The target is the large ribosomal subunit protein uL30 from a Chloroflexota bacterium: MPELQIRQTKSMIGAKQGQRRTLAALGLGSIGRESVRPDTSDVRAMVAVVQHLVEVKQGNSEGDNV

The starting binder is a nanobody, numbered sequentially along its chain: QVQLQESGGGTVQPGGSLKLSCSAAPEILDGAVLAGWFRQAPGQEREFVAGIANEGGSPYYADSVKGRFTISRDNAMNAVYLQMNSVKAEDTAVYYCAALHVVEYGGGYPYLTYWGQGTQVTVSS

A model of the two together, with the target as the first chain:
Amino acid sequence: MPELQIRQTKSMIGAKQGQRRTLAALGLGSIGRESVRPDTSDVRAMVAVVQHLVEVKQGNSEGDNV
Amino acid sequence: QVQLQESGGGTVQPGGSLKLSCSAAPEILDGAVLAGWFRQAPGQEREFVAGIANEGGSPYYADSVKGRFTISRDNAMNAVYLQMNSVKAEDTAVYYCAALHVVEYGGGYPYLTYWGQGTQVTVSS
Repeated sequence: MPELQIRQTKSMIGAKQGQRRTLAALGLGSIGRESVRPDTSDVRAMVAVVQHLVEVKQGNSEGDNV
Repeated sequence: QVQLQESGGGTVQPGGSLKLSCSAAPEILDGAVLAGWFRQAPGQEREFVAGIANEGGSPYYADSVKGRFTISRDNAMNAVYLQMNSVKAEDTAVYYCAALHVVEYGGGYPYLTYWGQGTQVTVSS
């Protein structure tokens, strides 16, 4: 399954409540935190909400993780 | 049951314009953290196009459409619109309306995205 590697690069200071919930749903919440999520439409929608706060790498570069 | 319905798709010439509409049930857009548009061309993965947060703020755009597409939302009509200007061949895709919900429940943040059925946009020379 393709995966997205998501790293938070900016603080959520000043972020709106929906953006904060979305970071939490992605397994993030502080600068430098990383999360690996399935590359699904749901995950891409969440990334779009916080795209200004994160960096994303995509693809199956290192095999499957659970 | 139809929770999001896209309309306005069709064939358009390069450099032309097209406006997509998304009608939603009130509960689908109300409280959504993002309402917006994604697209999928044949053989490609679904990609983000544009979105508006429920809590306001500036719209979000993919770099490939900035300056050409404009997203807007009409809360009274429970509608989201995508104005596509200066269209290019690479804009050919099925366009999906989406509404993402992320809530707080049971100490976690469960999420759900509602998707429309899609509307085809074809840019032909």

The site is mostly helical. On the target, Ala45, Met46, Ala48 and Val49 form a nonpolar patch beside the acidic Asp42, while Lys16 to Ala25 offer a more polar flank. All structures and binding outcomes here are computed, not observed. Each round alters the baseline, the best design so far.

## Round 1

Problem: How does changing leucine 34 to phenylalanine and tyrosine 109 to glutamate affect recognition?

Solution: Predicted recognition suffers, so the baseline stays. Leu34 in CDR1 rests on target Val49, and Tyr109 in CDR3 on target Arg21, Ala24 and Ala25. The variant has no reliable placement; extra bulk or a charge beside nonpolar surface could be responsible.

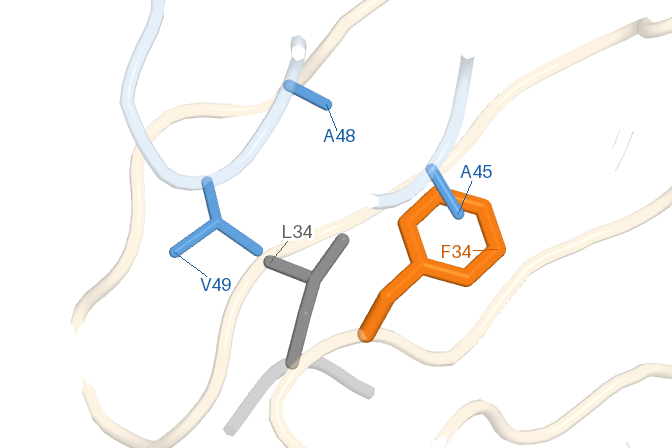
Leucine 34 to phenylalanine near target Ala45, Ala48 and Val49, with the old side chain gray, the new orange and the target blue. These views use one predicted model apiece and draw its polar contacts as dashes; the discussion ignores those that don't recur across predictions.

## Round 2

Problem: Is binding enhanced by glycine 31 to glutamate with tyrosine 60 to methionine?

Solution: No, predicted binding is essentially unaltered, and neither is kept. Position 31 in CDR1 loses a faint contact with target Arg21. In CDR2, Met60 trades hydrogen bonds to target Gln19 and the Val49 backbone for packing against Val49 and Gln51, suggesting those bonds are replaceable.

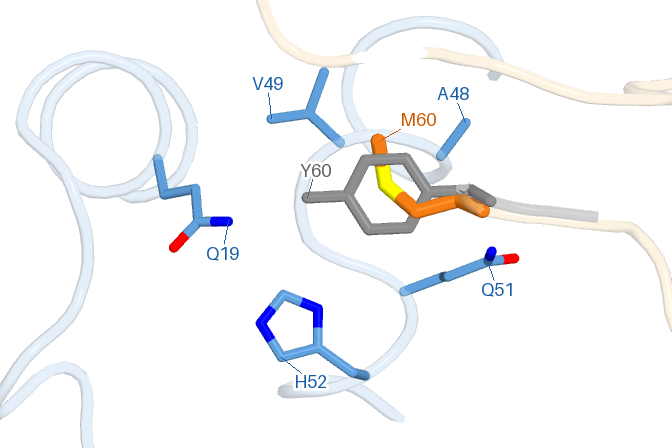
Tyrosine 60 to methionine near target Gln19, Val49 and Gln51.

## Round 3

Problem: Does leucine 100 to isoleucine leave binding unchanged?

Solution: No, predicted binding rises sharply, making this the baseline. This CDR3 residue shifts from target Ala45 and Met46 to Asp42 and Met46. Binder Phe38 gains target Asp42, Val102 gains Ala25, and Phe48 moves from Ala48 to Ala45, though Tyr109 and Trp115 lose some packing. Branching nearer the backbone may seat the whole interface better.

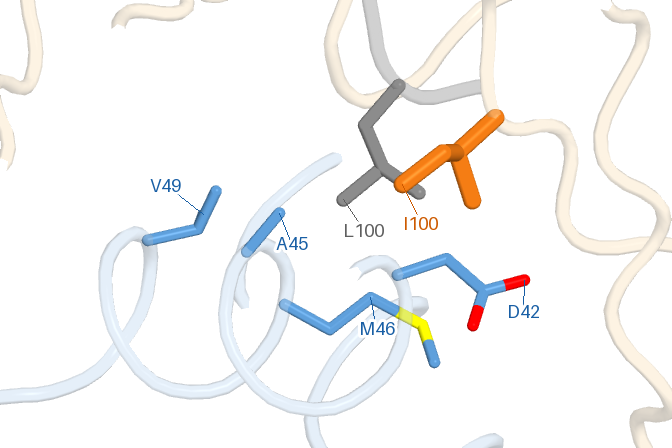
Leucine 100 to isoleucine near target Asp42, Ala45 and Met46.

## Round 4

Problem: Might glycine 56 to glutamine with tyrosine 109 to glycine bind more poorly?

Solution: Yes, poorer binding is expected, and both are dropped. Gln56 in CDR2 leans more fully on target Lys16, but Gly109 only grazes the target where tyrosine lay against Ala24. Losing the ring may outweigh the gain.

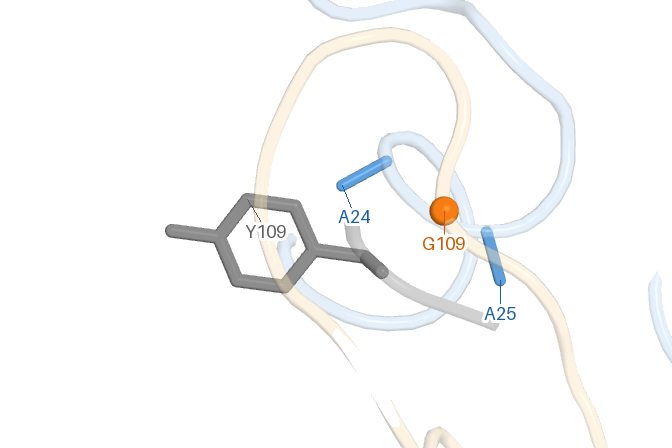
Tyrosine 109 to glycine near target Ala24 and Ala25.

## Round 5

Problem: Would serine 58 to arginine compromise the binder's hold?

Solution: Unlikely; the modelled hold is similar, and the baseline stands. Neither side chain at this CDR2 position makes lasting contact with the target.

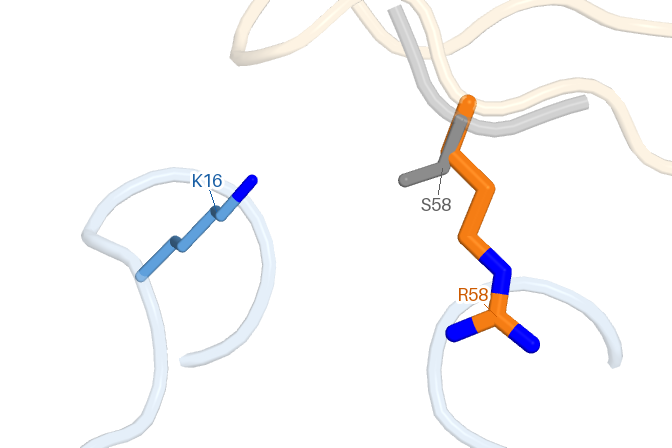
Serine 58 to arginine, shown with target Lys16.

## Round 6

Problem: What do leucine 34 to glutamine and tyrosine 109 to methionine do to recognition?

Solution: Predicted recognition suffers badly, and both are discarded. Leu34 covers target Ala45 and Val49, and Tyr109 covers Ala24; the variant finds no convincing position. A polar amide may suit leucine's patch poorly, but the lost ring could also matter.

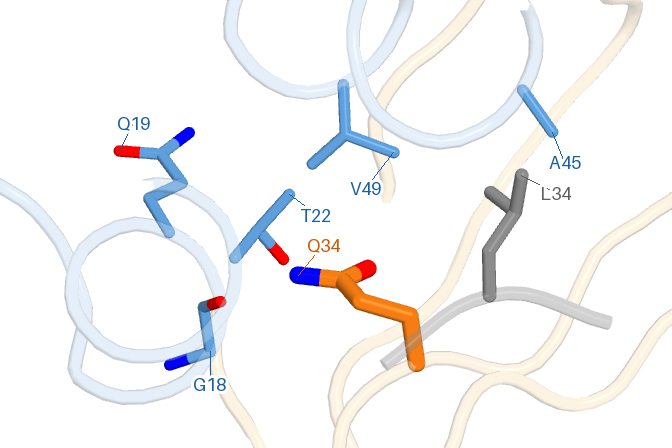
Leucine 34 to glutamine near target Ala45 and Val49.

## Round 7

Problem: Do tyrosine 60 to isoleucine and tyrosine 111 to arginine enhance binding?

Solution: No, predicted binding is greatly diminished, so both tyrosines stay. Tyr60 lies against target Ala48 and Val49, and Tyr111 in CDR3 against Asp42 and Met46. Arginine might seem a natural partner for aspartate, yet the variant cannot be placed reliably.

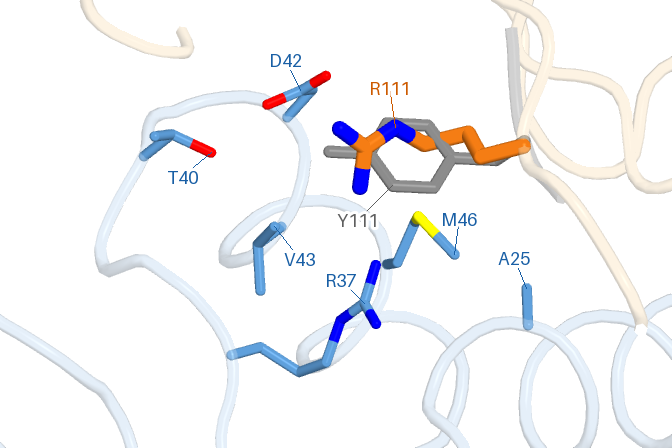
Tyrosine 111 to arginine near target Asp42 and Met46.

## Round 8

Problem: Is binding unchanged by tyrosine 111 to valine?

Solution: No, computed binding drops steeply, and the baseline holds. Valine loses target Asp42 and merely brushes Ala25 and Met46. Binder Phe38 and Ile100 also lose Asp42, despite new contacts elsewhere. Valine seems too short to replace the ring.

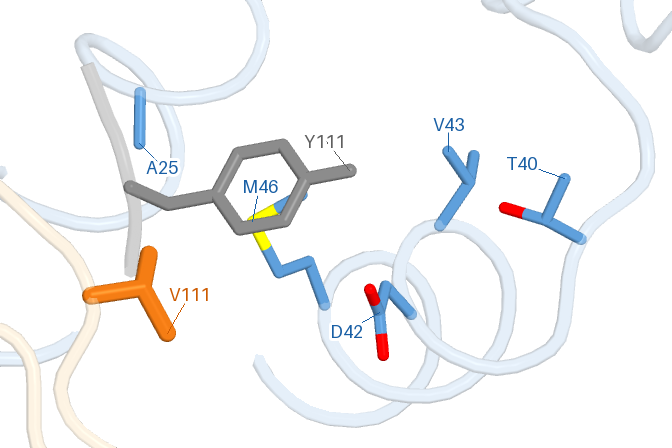
Tyrosine 111 to valine near target Ala25, Asp42 and Met46.

## Round 9

Problem: Might serine 58 to asparagine weaken binding?

Solution: No, predicted binding is similar, and serine stays. Asparagine just reaches target Lys16 where serine has no lasting contact, apparently too little to matter.

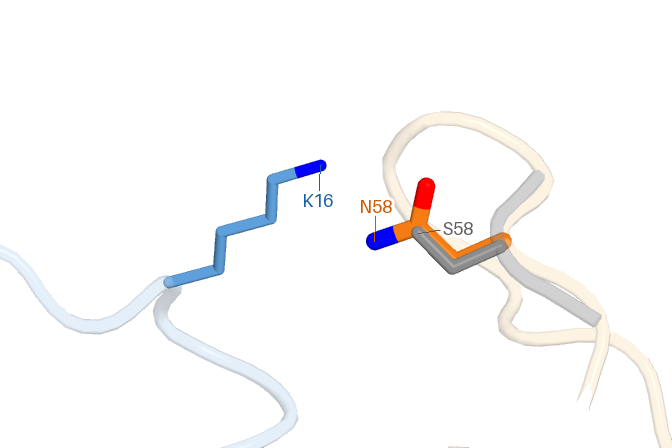
Serine 58 to asparagine near target Lys16.

## Round 10

Problem: Would valine 103 to isoleucine with tyrosine 111 to glutamate compromise the hold?

Solution: Yes, the predicted hold is much weaker, and neither is adopted. Val103 in CDR3 only skims target Arg21, whereas Tyr111 sits against Asp42 and Met46. The variant has no dependable pose. Glutamate could repel Asp42, though the pair leaves the cause open.

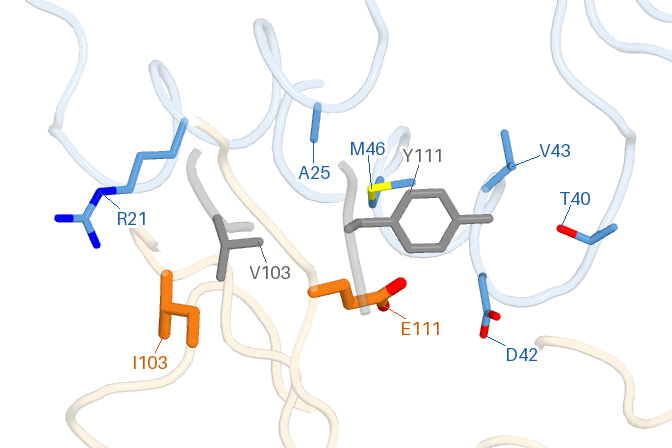
Tyrosine 111 to glutamate and valine 103 to isoleucine near target Arg21, Asp42 and Met46.

## Round 11

Problem: How do proline 59 to threonine and proline 110 to tyrosine affect recognition?

Solution: Predicted recognition improves, and both enter the baseline. Position 59 in CDR2 stays clear of the target, while position 110 in CDR3 gains a light touch on target Ala25. That hardly explains the gain; removing prolines may let the loops settle differently.

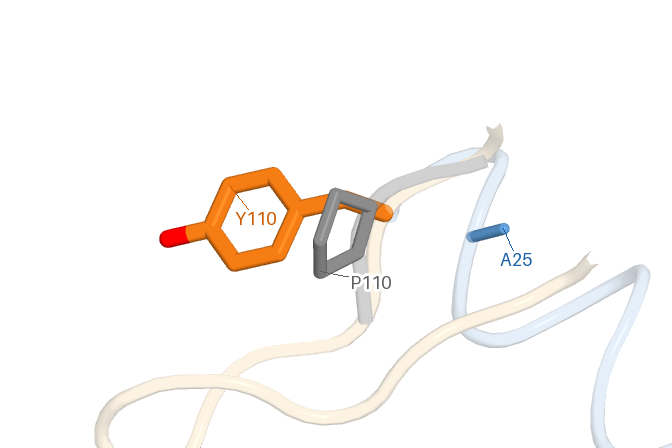
Proline 110 to tyrosine near target Ala25.

## Round 12

Problem: Is binding enhanced by tyrosine 111 to proline?

Solution: No, predicted binding is far weaker, so tyrosine remains. It now spans target Val43 and Met46, while proline retains only Met46. Proline's short reach and constrained backbone may both hurt.

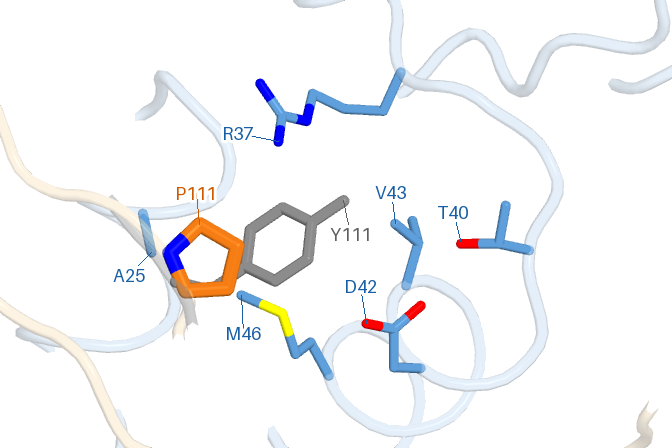
Tyrosine 111 to proline near target Val43 and Met46.

## Round 13

Problem: Do tyrosine 110 to phenylalanine and tyrosine 111 to histidine leave binding unchanged?

Solution: No, predicted binding goes up, and both are carried forward. Phe110 grazes target Ala25 as before. His111 gives up target Val43, keeps Met46 and adds a hydrogen bond to Asp42. An aromatic ring that donates a hydrogen bond plausibly suits this mixed surface, although neither change is tested alone.

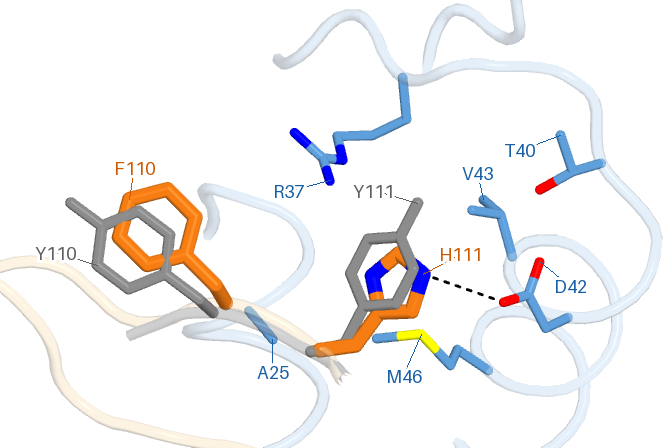
Tyrosine 111 to histidine and tyrosine 110 to phenylalanine near target Ala25, Asp42 and Met46.

## Round 14

Problem: Might leucine 34 to tyrosine with threonine 113 to proline bind more poorly?

Solution: Yes, much poorer binding is expected, and the baseline stays. No trustworthy pose emerges. Tyrosine may crowd target Ala45 and Val49, where leucine fits, and proline lacks the hydroxyl of Thr113, a CDR3 residue that hydrogen bonds to target Asp42.

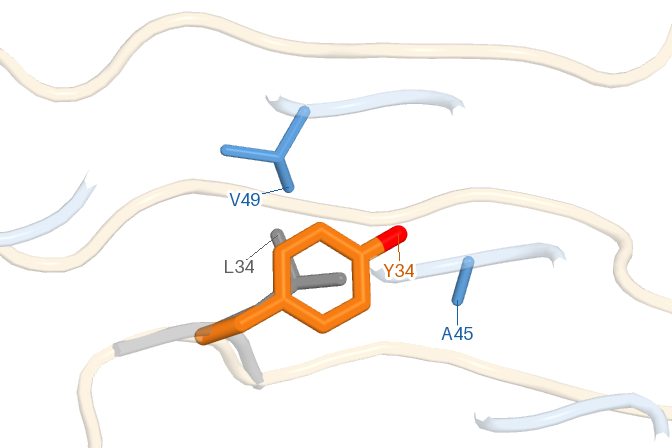
Leucine 34 to tyrosine, laid onto the earlier design's pose, near target Ala45 and Val49.

## Round 15

Problem: Would leucine 34 to arginine with tyrosine 60 to tryptophan compromise the hold?

Solution: Yes, severely by prediction, and both are dropped. The original residues share target Val49, flanked by Ala45 and Ala48. The variant's placement is uncertain; added charge or bulk may disrupt this nonpolar patch.

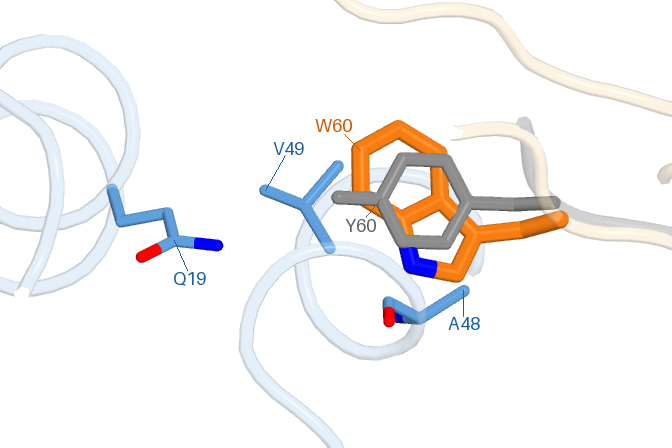
Tyrosine 60 to tryptophan, laid onto the earlier design's pose, near target Gln19, Ala48 and Val49.

## Round 16

Problem: What happens to recognition with tyrosine 60 to aspartate and tyrosine 109 to asparagine?

Solution: Predicted recognition suffers greatly, and neither is kept. Asp60 exchanges packing on target Ala48 and Val49 for a hydrogen bond to Gln51. Asn109 keeps target Ala24 but loses Ala25. The new bond, and binder Val33 reaching target Arg21, apparently cannot repay the lost nonpolar cover.

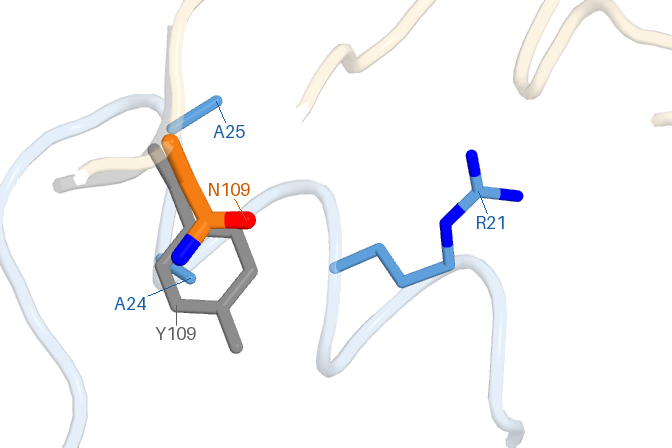
Tyrosine 109 to asparagine near target Arg21, Ala24 and Ala25.

## What the target favors

The best design comes from round 13 and is predicted to bind far better than the start: QVQLQESGGGTVQPGGSLKLSCSAAPEILDGAVLAGWFRQAPGQEREFVAGIANEGGSTYYADSVKGRFTISRDNAMNAVYLQMNSVKAEDTAVYYCAAIHVVEYGGGYFHLTYWGQGTQVTVSS

It carries proline 59 to threonine, leucine 100 to isoleucine, proline 110 to phenylalanine and tyrosine 111 to histidine.

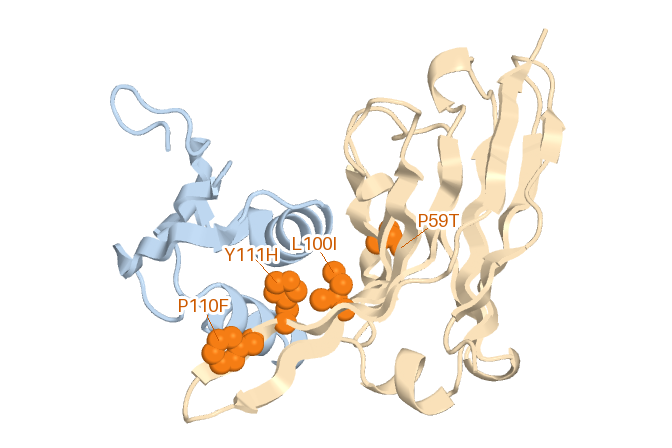
The final complex, with the target pale blue, the binder pale orange and the changed side chains as orange spheres.

The predictions favor close packing around target Asp42 and Met46. Binder position 100 prefers isoleucine to leucine, and position 111 seems to need an aromatic ring, with histidine joining Thr113 in hydrogen bonding to Asp42. Framework Phe38, Phe48 and Trp115 complete the cover from target Ser41 to Ala45. On the other flank, binder Glu55 hydrogen bonds to the backbone of target Gln17 and Gly18, and the Val102 backbone to Arg21; neither is varied.

The predictions also favor keeping binder Leu34 and Tyr60 over the target's Val49 patch, with methionine apparently tolerated at 60, and Tyr109 over Ala24 and Ala25, though these positions are only changed in pairs. Binder position 58 matters little. They disfavor valine or proline at 111 and, less certainly, charge there, extra bulk or polarity at 34, and small polar replacements for the tyrosines.